Biochemist: This site mixes acidic and polar helix surfaces with strands bearing arginines and nonpolar side chains, and a binder has to compete with water for the polar groups. What are we working with?

The target, a DUF4189 domain-containing protein from an unclassified Symploca: MDKLTPFCLATTLLAVATPAALAGNATNSPLDCQESGDTIQLMGSSDPSTKTEIFRWEKNIFPGDSAENLCEQTIENLTAAVSYGEVGEENFYLRIAKNAGVNNLCLATIDSECRRILFELLPNQTQPVEAYLKRKYSVASATDERGFERGSYRVRSRFLFWQQ

The starting 90-residue minibinder: DAEAYREKRRAYQAKYFSPPRDVRKEAREKGAPELLAALKEIAAERRAAGLSPRPSEEEIEELVERFRDSFPGLSDEQIKALILIYSPQQ

A model of the two together, with the target as the first chain:
């Protein structure tokens, strides 16, 4: 005697949870990690024919496999950020910020100095990373009052996903 | 809660990087979309209940079991680390 019909409900939920999913969505990110000499580059793209360096790890600053691993971690964090709507329509920002006493490279927004941690910085990595950001990007905001010259560095959101 | 979560996140991130890069990349391309969708549903349900959008420890363990076959090259600890990376941070 099975007066139980609830398993149909669970089956229905599973069917609904299966994405009908669609062409060209979060599964097809333009982000990729590329080795170039003694660096690992995070590459983005605003269209299939154009690749742009978003960030770069020097292997002498990020030794062993850490540069490659941090690049992969950054892709995962940026993918999550896009999925949760944490990336602005036109721009997002990169910023070094402290969280629980540790410096991190963060995705920042107009309203948050660290909306999402991308990866942790060791003390010897913080200055080189900020020097790279200063050379690569336009500073969007003024020096941090906490006694360090920390800016927010503007990046075009379209590098994280193809336009359309 | 937030500080404890961030410490846990750091502890698990190091474990995520043991597998070869191609295994991790395939996991990202094939398993991560469904995991992110599940995490977004959990976050929405928790926010509606007035809770932190981050999954509870029990929800994390259930996700590990549910997604084990979606990440065949990863251990349970590595899948847990990936869940923490993909979870809402705020």
């Amino acid at each position: 005697m099975d007066k139980l019909t609830p398993f149909c409900l669970a089956t229905t939920l599973l069917a609904v949870a299966t994405p009908a999913a669609l062409a060209g969505n979060a599964t097809n990110s333009p982000l990729d990690c590329q080795e170039s000499g003694d660096t690992i580059q995070l590459m983005g793209s605003s269209d299939p024919s154009t690749k742009t360096e978003i960030f770069r790890w020097e292997k002498n600053i990020f030794p062993g496999d850490s540069a490659e691993n941090l690049c992969e971690q950054t892709i995962e964090n940026l993918t999550a950020a896009v999925s949760y709507g944490e990336v602005g329509e036109e721009n997002f920002y990169l910023r070094i910020a402290k969280n629980a006493g540790v410096n991190n490279l963060c995705l920042a927004t107009i309203d948050s100095e660290c909306r999402r941690i991308l990866f942790e910085l060791l003390p010897n990595q913080t200055q080189p990373v900020e020097a790279y950001l200063k050379r690569k990007y336009s500073v969007a905001s003024a020096t941090d009052e906490r006694g360090f010259e920390r800016g927010s560095y503007r990046v075009r959101s379209r590098f994280l996903f193809w336009q359309q | 809660d937030a500080e404890a979560y961030r410490e846990k996140r750091r502890a698990y991130q190091a474990k995520y990087f043991s597998p070869p890069r191609d295994v991790r990349k395939e996991a990202r391309e094939k398993g991560a979309p469904e995991l992110l969708a599940a995490l977004k549903e959990i976050a929405a349900e928790r926010r509606a209940a007035g809770l932190s959008p981050r999954p509870s420890e029990e929800e994390i363990e259930e996700l590990v079991e549910r997604f084990r076959d979606s990440f065949p090259g990863l251990s349970d600890e590595q899948i847990k680390a990936l869940i923490l990376i993909y979870s809402p941070q705020q």

Structural biologist: Binder helices 1, 2 and 4 meet the target's helical surface, while the C-terminal tail hydrogen-bonds along a target strand. All structures and binding effects here are predictions, and experiments could disagree.

Biochemist: What happens with P33K and K40R, both in binder helix 2?

Structural biologist: Predicted affinity falls sharply, and the mutant has no reliable pose. Originally, P33 rests against target T27, while K40 lies against target S83 and Y84 and hydrogen-bonds to the S83 backbone. Losing proline's rigidity or adding arginine's bulk could be responsible.

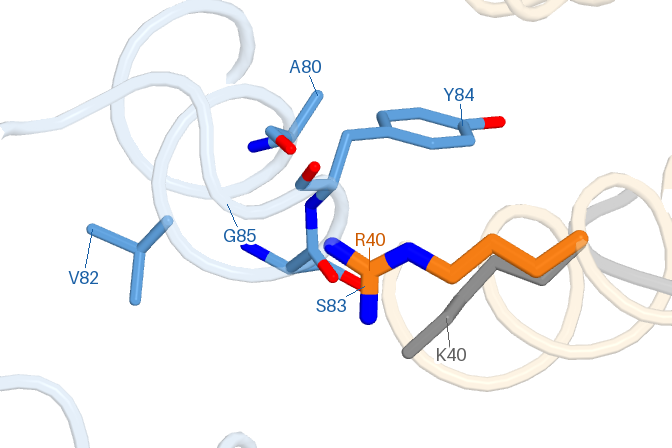
K40R overlaid on the parent pose near target S83 and Y84, with the old side chain gray, the new one orange and target residues blue. In every panel, a dashed line is a polar contact in that particular model; some don't hold up in repeat predictions, and the text doesn't count them.

Biochemist: How about Q13M and A14K in helix 1, with E34A in helix 2?

Structural biologist: This mutant scores above the start and becomes the parent sequence. Q13 hydrogen-bonds to target Q73, whereas M13 nestles against it, so a flexible nonpolar chain seems acceptable there. Positions 14 and 34 make no lasting contact. Binder Q90 gains a hydrogen bond to target S112, and R24 loses one to target N69. No substitution can be credited alone.

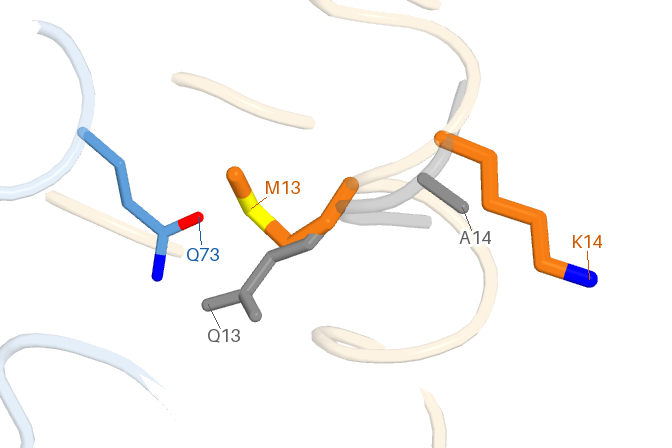
Q13M and A14K with target Q73.

Biochemist: And Y5W in helix 1 with Q78N in helix 4?

Structural biologist: Predicted affinity rises, so both join the parent sequence. Neither position consistently touches the target, before or after. Binder R6 now leans on target I117, but the contacts do not really explain the gain.

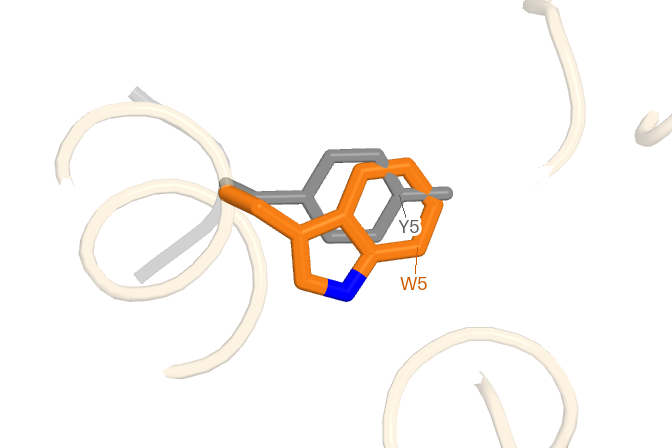
Y5W, with no target residue close enough to show.

Biochemist: What do R21K in helix 2 and I85E in helix 4 do?

Structural biologist: They score far below the parent sequence, with no dependable pose. In the parent, R21 forms a salt bridge with target E72, and I85 sits against target E76 while its backbone bonds to target R116. A glutamate beside E76 probably brings repulsion, though lysine's shorter reach may also matter.

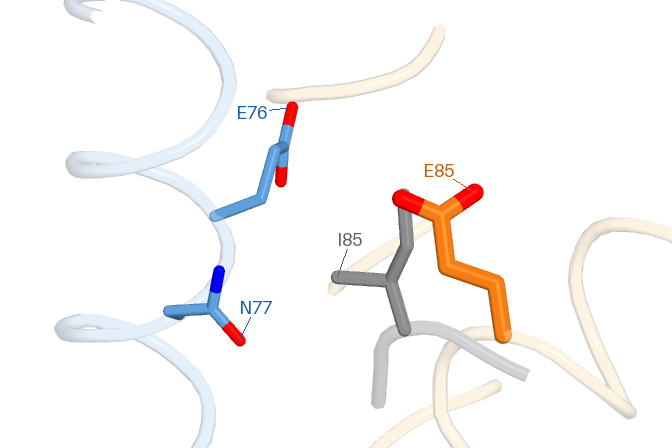
I85E overlaid on the parent pose, with target E76 and N77.

Biochemist: Suppose we combine E41Y, L82K and Q90L?

Structural biologist: Predicted affinity falls steeply, and the binder cannot be placed with confidence. E41, in helix 2, has no regular partner, but L82, in helix 4, touches target E76. In the tail, Q90 lies along target R115 and hydrogen-bonds to target S112 and the C114 backbone. Leucine has no polar side chain for such bonds, which is one possible cause.

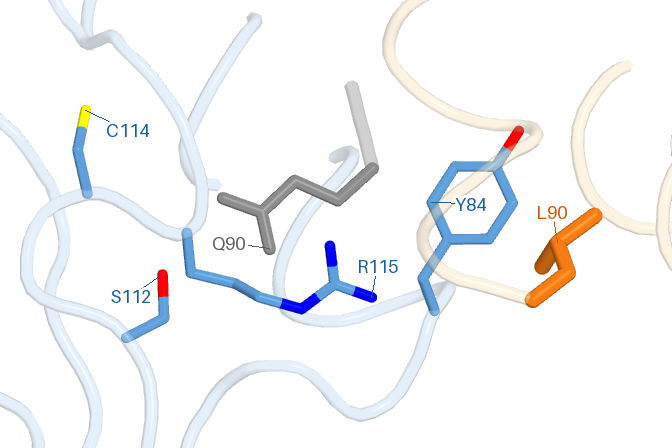
Q90L overlaid on the parent pose, with target S112, C114 and R115.

Biochemist: What about R6W, L39T and S87M?

Structural biologist: The mutant scores about level with the parent sequence, which stays. Tryptophan extends position 6's contact from target I117 to N99 as well. In helix 2, T39 hydrogen-bonds to target Y84, which L39 only grazes. M87 keeps the tail's backbone bond to target R116, a bond that needs no particular side chain. The pose shifts: binder R21 and R24 gain contacts while Y16 loses target E76, so the changes may cancel.

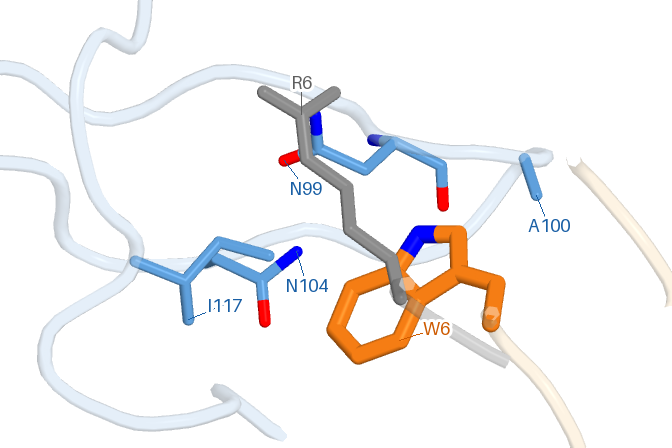
R6W with target N99 and I117, the old binder overlaid on the new pose.

Biochemist: How do R28P and Y86E fare?

Structural biologist: Far below the parent sequence, without a trustworthy pose. R28 normally forms salt bridges with target E72 and E76. Y86, in helix 4, hydrogen-bonds to E76 and touches target A80. Proline removes a positive charge and may distort helix 2, while glutamate likely repels E76.

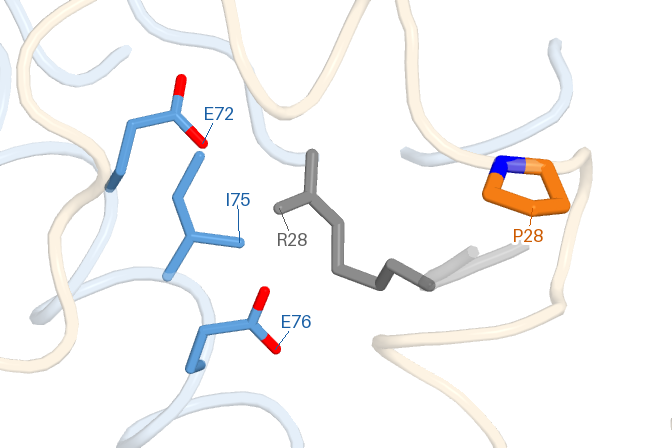
R28P overlaid on the parent pose, with target E72, I75 and E76.

Biochemist: And Y86F with Q89W?

Structural biologist: Predicted affinity falls a long way, leaving the pose uncertain. Phenylalanine lacks the hydroxyl that Y86 offers target E76. In the parent's tail, Q89 lies against target R116 and I117 and hydrogen-bonds to the I117 backbone, an arrangement that bulky tryptophan may not fit.

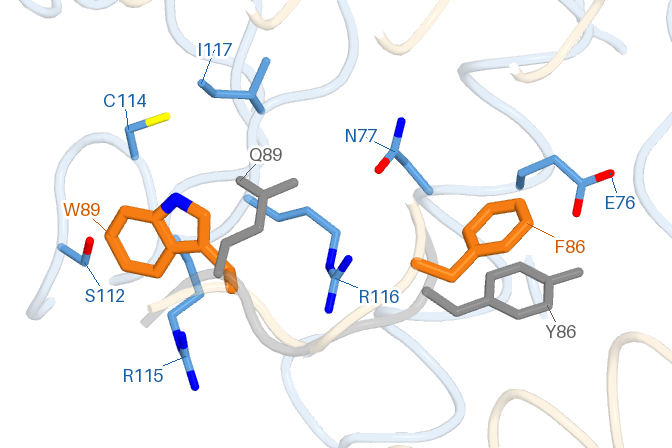
Q89W and Y86F overlaid on the parent pose, with target E76, R116 and I117.

Biochemist: What if Y86F comes with R21K and Q89S?

Structural biologist: That also scores far below the parent sequence, and no convincing pose emerges. Serine may be too short for Q89's bond to target I117, lysine may pair less well with target E72, and the hydroxyl facing target E76 is gone again. These effects cannot be separated.

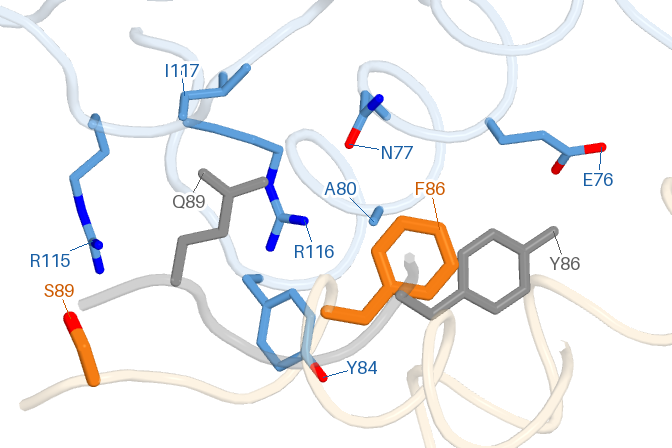
Y86F and Q89S overlaid on the parent pose, with target E76, R116 and I117.

Biochemist: How about R9Q in helix 1 and R66N in helix 3?

Structural biologist: There is a large fall in predicted affinity, with no reliable placement. R9 only brushes target I117 and R66 has no persistent partner, so contacts explain little. Losing positive charge against an acidic target might matter.

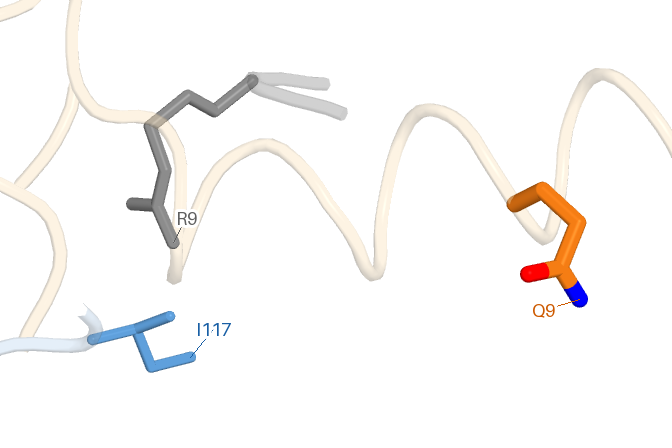
R9Q overlaid on the parent pose, with target I117.

Biochemist: What does R6W do alongside Q89E?

Structural biologist: The pair scores below the parent sequence. W6 touches target I117, as R6 does. E89 stays against target R116 but loses I117, plausibly because a carboxylate cannot donate a hydrogen bond to the backbone. Binder Q90 also loses its bonds to target S112 and C114. Binder R9 and R24 gain bonds to target N77 and N69, apparently without compensating.

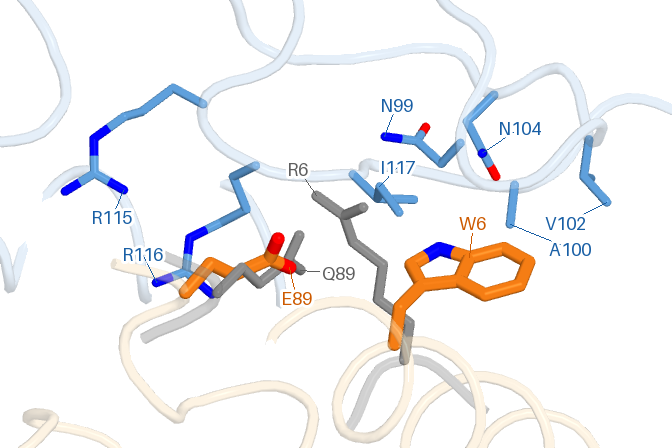
Q89E and R6W with target R115, R116 and I117.

Biochemist: And R28Q, E29L and Y86F together?

Structural biologist: Predicted affinity falls heavily, and the pose is unresolved. Neutral glutamine cannot make R28's salt bridges to target E72 and E76, and neighbouring E29 normally touches target N28. Each mutant carrying Y86F scores poorly, but it always comes with other substitutions.

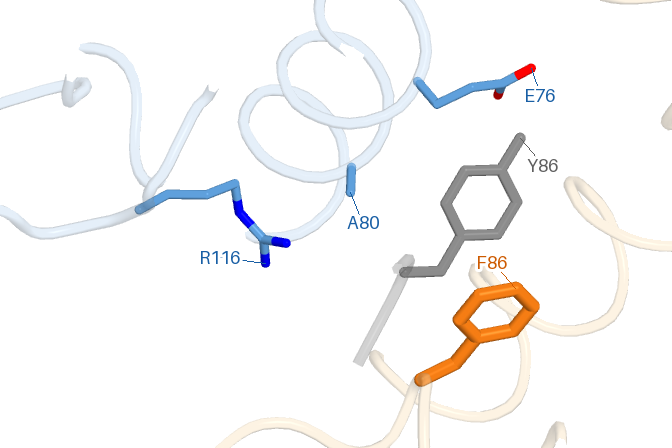
Y86F overlaid on the parent pose, with target E76, A80 and R116.

Biochemist: What comes of R24T, R66K and Q89P?

Structural biologist: They score far below the parent sequence, in a different pose. In helix 2, T24 rests on target E72, where R24 only skims N69 and E72. K66 remains out of contact. P89 merely grazes target E86, R115 and R116, and the I117 bond is gone. Proline has no hydrogen-bond donor and restricts the backbone, which may dislodge the tail.

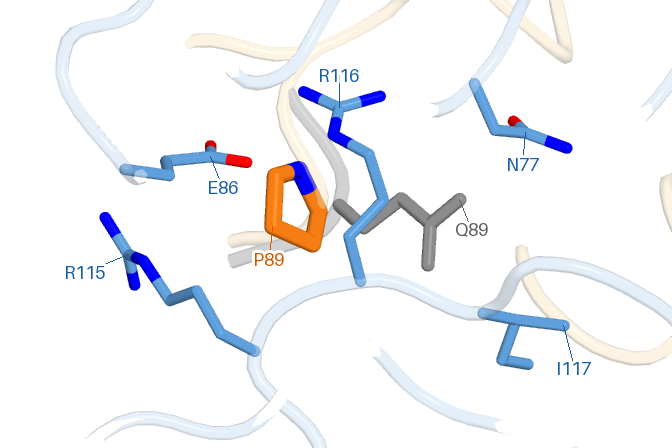
Q89P with target E86, R115, R116 and I117.

Biochemist: How about K40P and Q90K?

Structural biologist: Predicted affinity falls. P40 still touches target S83 and Y84 but loses the bond to the S83 backbone. K90 keeps the bond to the target's C114 backbone while giving up S112 and R115, whose charge may repel it. Binder R21 and R24 gain contacts with target E68 and E72, but R28 loses its E72 salt bridge.

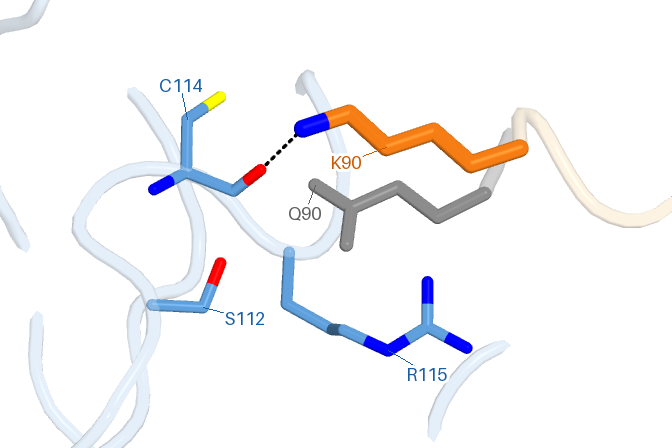
Q90K with target S112, C114 and R115.

Biochemist: And R10K in helix 1 with Y86R?

Structural biologist: This mutant scores above the parent sequence and replaces it. K10 loses R10's salt bridge to target E120. R86 trades tyrosine's hydrogen bond and close fit against target E76 for a salt bridge, keeping its backbone bond to target Y84. Binder R28 releases E76, R24 engages target N69 and E72, and L36 reaches target T79. The results with tyrosine, phenylalanine, glutamate and arginine suggest that position 86 needs a hydrogen-bond donor for E76, though Y86R is never tested alone.

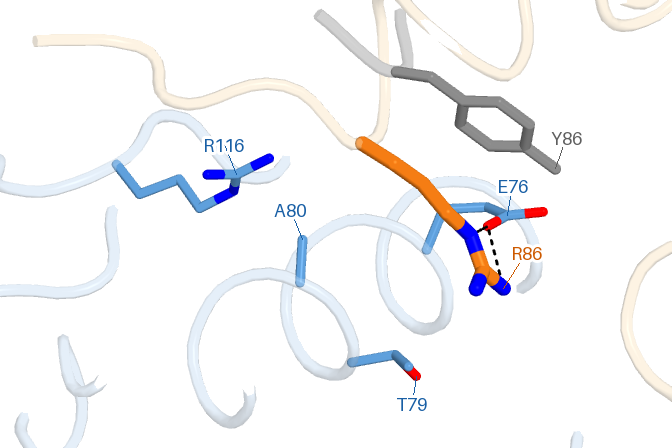
Y86R with target E76, T79, A80 and R116.

Biochemist: Which design comes out best overall?

Structural biologist: That one, carrying Y5W, R10K, Q13M, A14K, E34A, Q78N and Y86R. Its predicted affinity is far above the start's, and its modelled interface is confident.

Its sequence: DAEAWREKRKAYMKKYFSPPRDVRKEAREKGAPALLAALKEIAAERRAAGLSPRPSEEEIEELVERFRDSFPGLSDENIKALILIRSPQQ

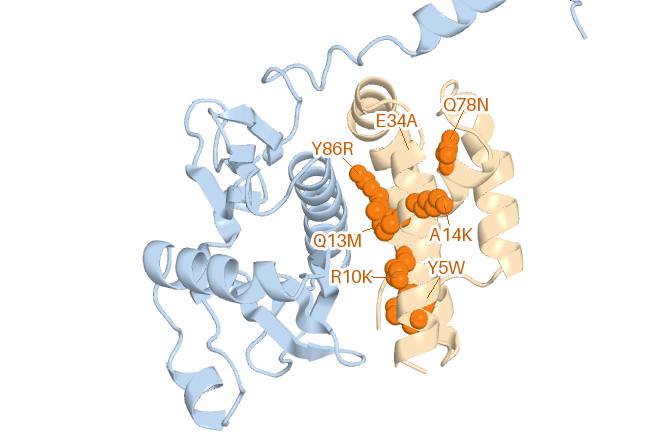
The final complex, with the target pale blue, the binder pale orange and side chains that differ from the start as orange spheres.

Biochemist: So what does this target want from a binder?

Structural biologist: The predictions favor arginines at binder positions 21, 24, 28 and 86, facing the acidic patch of target E68, E72 and E76, with Y16 also hydrogen-bonding to E76. Nonpolar side chains line the same helical surface: M13 and I85 at target Q73, F17 at N69, and L36 across T79, A80, S83 and Y84. Binder K40 adds a bond to the S83 backbone.

The other anchor is the tail region. The backbone of binder residues 85 and 87 bonds to target R116, and glutamines at 89 and 90 supply neutral hydrogen-bonding groups for the target's backbone at I117, C114 and R115.

The predictions argue against acidic side chains near target E76, removing the binder's positive charges, adding prolines at the interface and replacing either tail glutamine. Because the substitutions come in groups, each preference remains an inference.